How does a small protein grip a surface that is both greasy and crowded with negative charge? This site on a DUF2750 domain-containing protein from Geodermatophilus sets hydrophobic helical faces beside loops rich in aspartate and glutamate. A binder has to cover the former while leaving the carboxylates either solvated or paired.

The target sequence: MTDPDPSAVWNDLAASGGLWAWGDEDGVAPWTDGGHDVLPLWTAADRAEAESLADAEPGEGPVFLDVDALLEAIPEWVAAGVGAAGLESEGGRFLLTVPMAELTERLLRLQVDRSA

The starting design, a 68-residue minibinder: NNDKEILKIILRILLYYMIYIMKKKEEEGGKFNLSEEEKEIFKLYREFFKLYKGEDSDSFKKFKWRSR

A model of the two together, with the target as the first chain:
Amino acid sequence: MTDPDPSAVWNDLAASGGLWAWGDEDGVAPWTDGGHDVLPLWTAADRAEAESLADAEPGEGPVFLDVDALLEAIPEWVAAGVGAAGLESEGGRFLLTVPMAELTERLLRLQVDRSA
Amino acid sequence: NNDKEILKIILRILLYYMIYIMKKKEEEGGKFNLSEEEKEIFKLYREFFKLYKGEDSDSFKKFKWRSR
């Protein structure tokens, strides 16, 4: 068995056009680790659920955020002090942690590439 | 629709500027804090995004803060 290829997240993002968060109508739940706030995101709803269900509040579930929804949300997350996204956590550890600048660049590139 | 195309251009320009701001803050290290001038750029992006979408959806921008 080999560890998952971190770059596979970007291929999955391009194929699906979005990422899953954990939350409800009141918002999403970031993680705080040593004074660094990280927004967890997953490539699949069942992966988000597997990591989030044990700590879930009533009504929370996987939330799909397409490219446009992510581009709308990230500036607000950054303004609130959350400067990174944690991708594909398993067992409480992120496969990949990326700065919001990098995530934004990748999303913008996808938005431009998908424009006819 | 010409108005939608103009808004897309404005949003793209603002996104590039916000990316520049974010990269600069990453280089500084520590807590990720925007200056008041930088916050105004992010506010402009939000305002133009509302015009582009036509409706305001705030639920996924808010946080339910929990420690891990």

The binder lays two helices against the target and runs its C-terminal tail along the acidic loops. Every structure here, and every gain, loss or tie, is a computational estimate rather than a measurement. Each step mutates the template, meaning the best design so far, and residues belong to the binder unless marked as the target's.

Step 1 is F32->I + Y45->F + K53->R. F32 rests on target V78 and G83, Y45 touches target P75 and hydrogen-bonds to the target L71 backbone, and K53 pairs with target E72. Is the variant a weaker or stronger partner?

Prediction: Apparently neither, so the template stays. I32 and F45 preserve the packing, but the hydrogen bond and salt bridge disappear, suggesting that neither is essential.

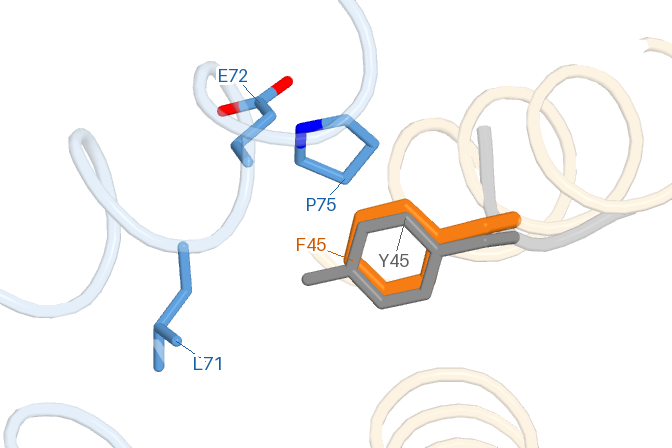
Y45->F beside target L71, E72 and P75, with the old side chain gray, the new one orange and target residues blue. Only one of the repeated predictions is pictured each time, with dashes for its possible hydrogen bonds; only those that persist from model to model count as bonds in the text.

Step 2 is D58->N + K61->A + F63->V. D58 has no steady partner, K61 forms a salt bridge with target E72, and F63 sits among target V28, P30, W77, A80 and V82. Does this improve binding?

Prediction: Yes, an improvement, and it becomes the template. N58 gains a backbone hydrogen bond to target E72, A61 still touches target A73 and E76, and V63 keeps most of the hydrophobic patch. Removing a negative charge near target E72 may help, though no mutation is tested alone.

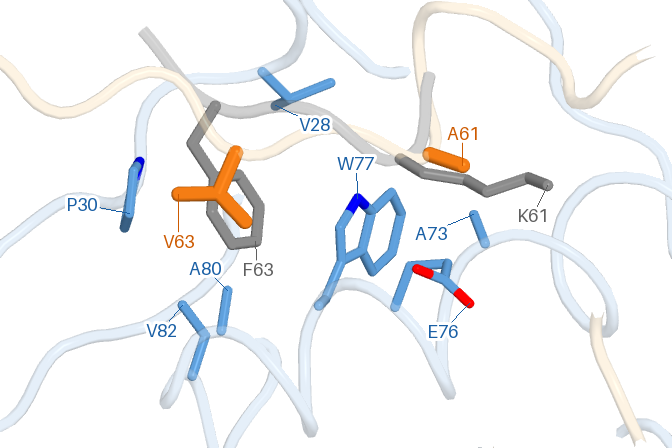
F63->V and K61->A against target P30, A73, E76, W77, A80 and V82.

Step 3 is M18->Q + R66->M. M18 lies against target P75, while R66 pairs with target E60 and hydrogen-bonds to the target D55 backbone. Does the change hurt binding?

Prediction: Yes, binding suffers badly. Q18 still reaches target P75, and M66 touches target A29 and E57 but loses the polar bonds. The missing charge, an amide on a hydrophobic surface, or both could be responsible.

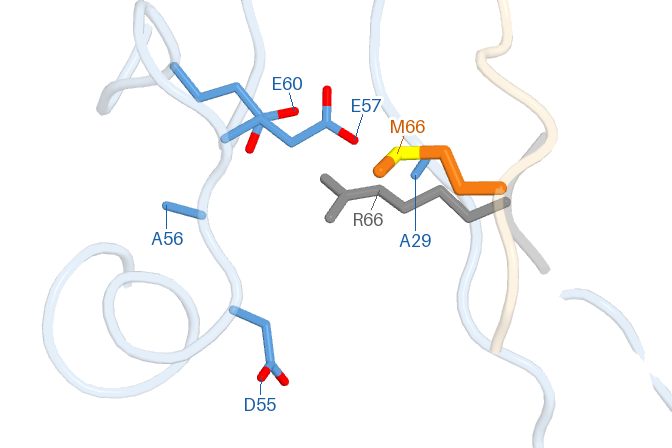
R66->M near target A29, D55, E57 and E60.

Step 4 is F49->N, replacing a second-helix ring that leans on target E72. What happens to complex formation?

Prediction: It is essentially unaffected, and F49 stays. N49 only grazes target E72, while S57 moves into contact with that glutamate. The ring appears dispensable.

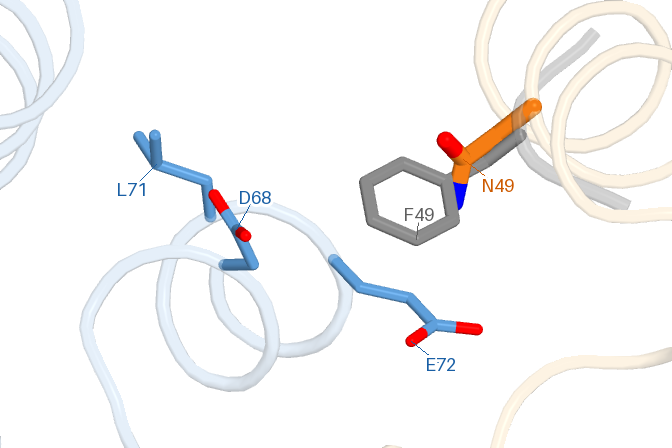
F49->N beside target D68, L71 and E72.

Step 5 is F32->Y + K64->F. F32 covers target V78 and G83, and K64, in the tail, forms salt bridges with target D24, E57 and E60. Is this a weaker or stronger partner?

Prediction: Weaker, it appears. Y32 keeps the same neighbours, and F64 spreads over the loop and retains the backbone bond to target V28. That packing probably cannot replace a positive charge among carboxylates, although Y32 may contribute.

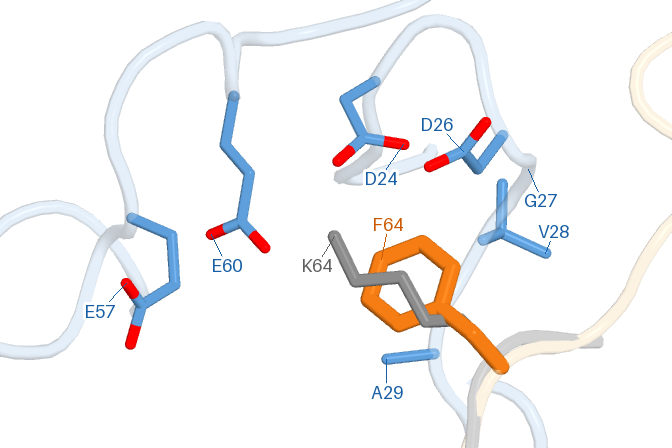
K64->F among target D24, V28, E57 and E60.

Step 6 is F60->Y. F60 touches target D24 and V63 and makes a backbone hydrogen bond to target W77. Is tyrosine an improvement?

Prediction: No; binding is neither better nor worse, and the template stands. Y60 keeps those contacts and adds target G23 and V28, so the hydroxyl seems merely tolerated.

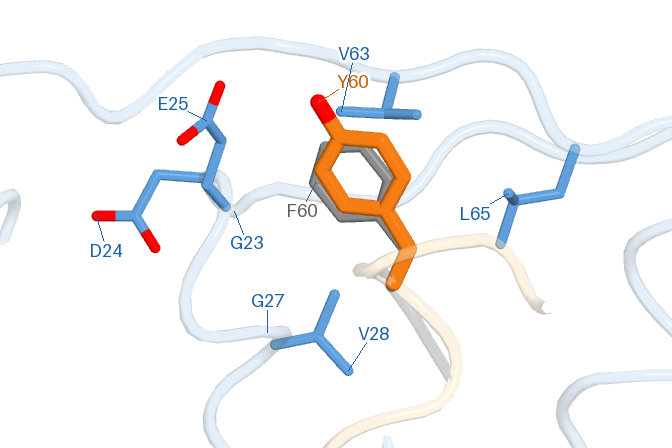
F60->Y near target G23, D24, V28 and V63.

Step 7 is S57->L, at a loop serine that only brushes target E72. Would it hurt binding?

Prediction: No, it actually helps, and L57 joins the template. Leucine lies across target E72 and E76, while F42 gains contact with target A79 and K53 with target E72. Glutamates have hydrocarbon stems, which leucine plausibly covers better than serine can.

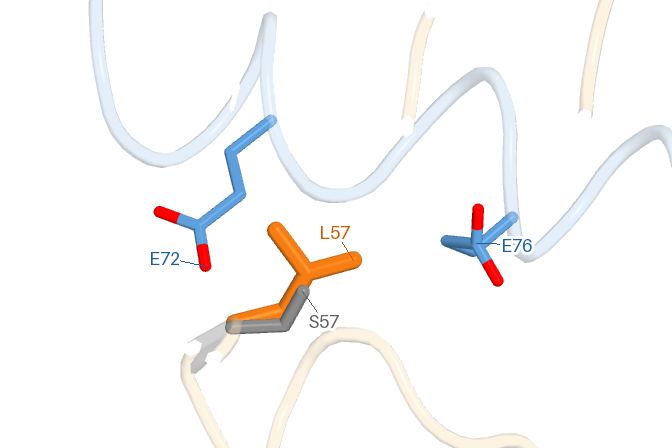
S57->L beside target E72 and E76.

Step 8 is L57->S + S59->D. L57 spans target E72 and E76, and S59 touches target E25. How does complex formation respond?

Prediction: It is strongly disfavoured. S57 gives up the leucine packing, and D59 remains against target E25. Repulsion between those carboxylates likely compounds the cost of undoing step 7.

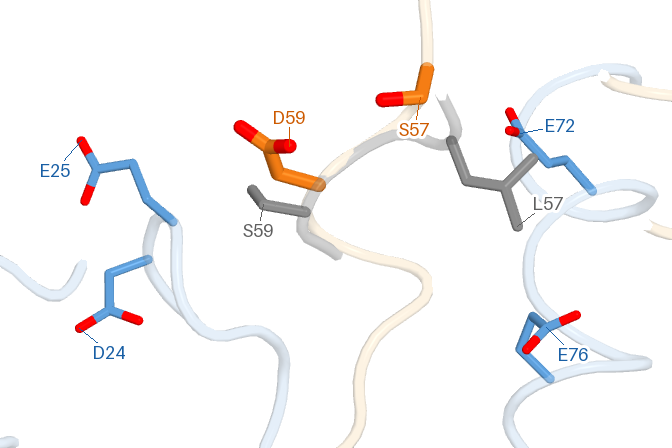
S59->D and L57->S with target D24, E25, E72 and E76.

Step 9 is L57->S + R66->Y. It replaces the same leucine, along with the arginine bonded to target D55 and E60. Does that make a weaker or stronger partner?

Prediction: Weaker, it appears. S57 again scarcely reaches target E72. Y66 touches target A29 and E57, and offers target E60 a hydrogen bond in place of a salt bridge. Losing leucine could explain the decline by itself, leaving tyrosine's effect uncertain.

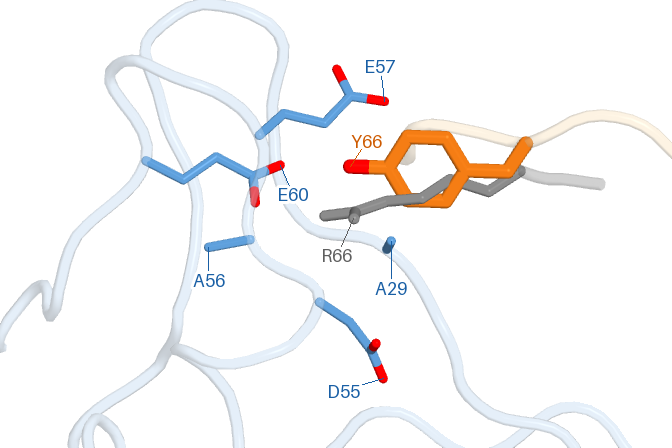
R66->Y near target A29, D55, E57 and E60.

Step 10 is F60->L + R68->S. F60 now nestles among target G23, D24, V28, V63 and L65, and the terminal R68 hydrogen-bonds to target T32. Does binding improve?

Prediction: No, it holds about level, and neither mutation is kept. L60 occupies much the same patch, while S68 has no lasting contact. Neither the aromatic ring nor the terminal charge seems necessary.

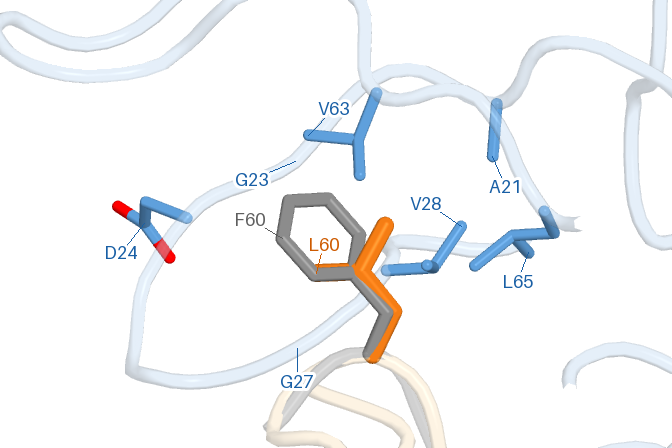
F60->L among target G23, D24, V28, V63 and L65.

Step 11 is F49->Y + F60->Y, adding hydroxyls to the ring on target E72 and the ring by target V28, V63 and L65. Is there a cost to binding?

Prediction: No, it is essentially neutral, and the template is unchanged. Y60 stays on its hydrophobic neighbours, and Y49 gains a hydrogen bond to the target D68 backbone. That bond may only repay the cost of displacing water.

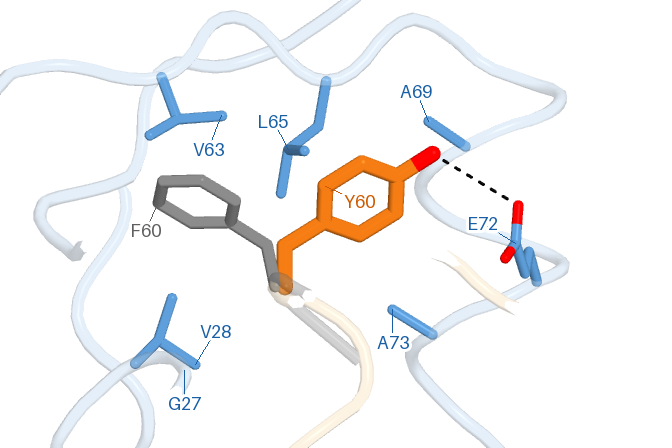
F60->Y with target V28, V63, L65, A69 and A73.

Step 12 is F32->I + F60->Y. F32 contacts target V78 and G83, and F60 occupies the patch around target V63 and L65. What is the effect on complex formation?

Prediction: Little or none, so both phenylalanines remain. I32 loses target V78 but keeps target G83, and Y60 adds target G27. Both positions appear to accept some reshaping.

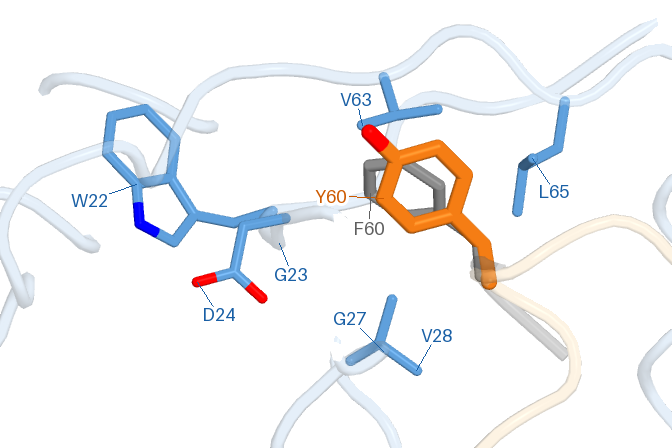
F60->Y beside target G23, D24, G27, V28, V63 and L65.

Step 13 is F32->M + S59->W. F32 sits on target V78 and G83, while S59 touches only target E25. Is the result a weaker or stronger partner?

Prediction: Stronger, it appears, and this becomes the template. M32 adds target G81, and W59 stretches across target G23, D24, E25, G27 and V63. The broad indole covering a glycine-containing loop is an attractive explanation, but methionine may share the credit.

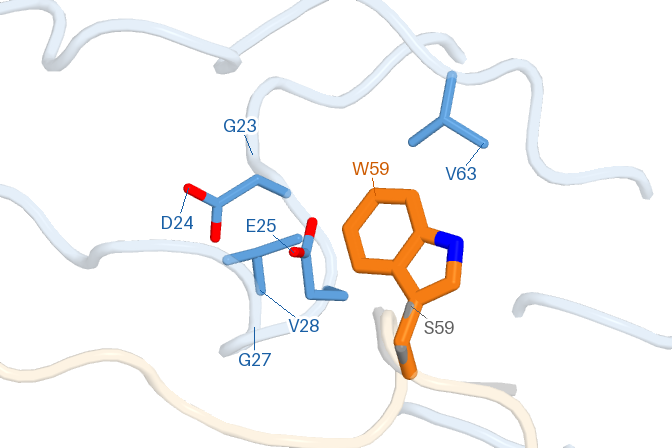
S59->W against target G23, D24, E25, G27 and V63.

Step 14 is G30->Y + F60->Y + W65->H. G30 skims target H36, F60 now meets target L65, A69, E72 and A73, and W65 rests on target P30, D37 and V82. Is this an improvement in binding?

Prediction: No, a regression. Neither Y30 nor H65 finds a stable partner, and Y60 loses target E72 and A73. Since F60->Y is neutral in earlier templates, the lost tryptophan packing is the likelier cause, though replacing glycine could also strain its loop.

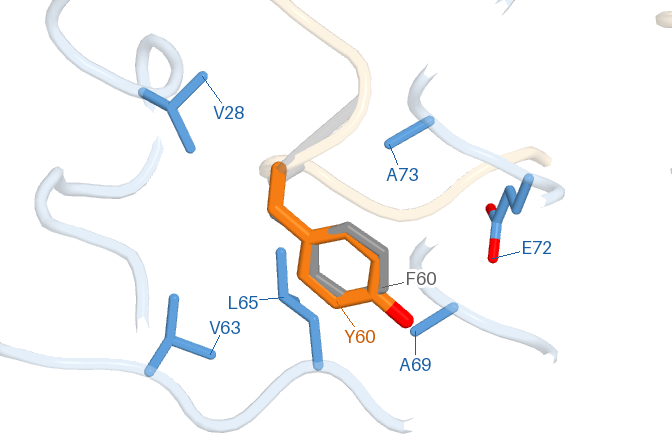
F60->Y near target L65, A69, E72 and A73.

Step 15 is M32->L + L34->F + F42->L. M32 touches target V78, G81 and G83, L34 meets target A79, and F42 covers target P75 and V78. Does this reshuffle hurt binding?

Prediction: Yes, severely. L32 loses steady contact, F34 meets target V78 and A79, and L42 retains only target P75. All remain hydrophobic, so the trouble is probably their combined shape.

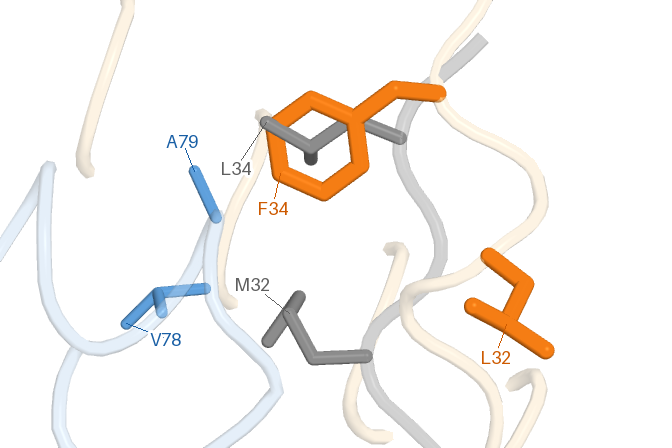
M32->L and L34->F by target V78 and A79, with the old binder laid onto the new pose.

Step 16 is I19->H + K62->V + K64->N. I19, on the first helix, contacts target T104 and E105. Both lysines form backbone hydrogen bonds with target V28, and K64 also pairs with target D24, E57 and E60. How does complex formation fare?

Prediction: It is strongly disfavoured. No reliable bound arrangement emerges, so there are no new contacts to explain the result. Stripping positive charge from the tail and making a packing residue polar are both plausible causes.

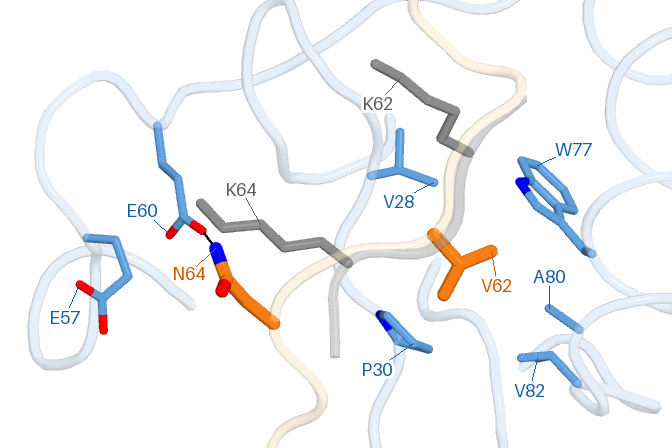
K64->N and K62->V with target V28, P30, E57 and E60.

The best design overall comes from step 13 and is predicted to bind far better than the start. It carries F32->M + S57->L + D58->N + S59->W + K61->A + F63->V.

Its sequence: NNDKEILKIILRILLYYMIYIMKKKEEEGGKMNLSEEEKEIFKLYREFFKLYKGEDLNWFAKVKWRSR

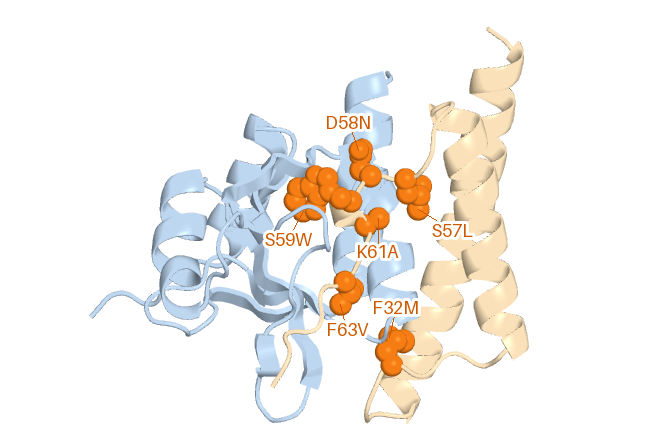
The final complex, with the target pale blue, the binder pale orange and side chains that differ from the start as orange spheres.

So what does this target want? On its helices, the predictions favour a fitted hydrophobic face: L15, M18, I19 and M22 from the binder's first helix, with M32, L34 and F42 around target V78 and A79. In the tail, they favour leucine at 57 over the glutamate stems and, on evidence from combined mutations, neutral N58, tryptophans at 59 and 65, and compact residues at 61 and 63. The backbone at 62 and 64 pairs with target V28, while K64 and R66 supply positive charge near target E60.

Positions 45, 49, 53, 60 and 68 look more forgiving, although 60 is only tried with sizeable, largely hydrophobic residues. The predictions argue against serine at 57 and, with less certainty about individual blame, against an acid at 59, uncharged residues at 64 and 66, polar replacements at 18 and 19, a smaller ring at 65, and reshaping 32, 34 and 42 together.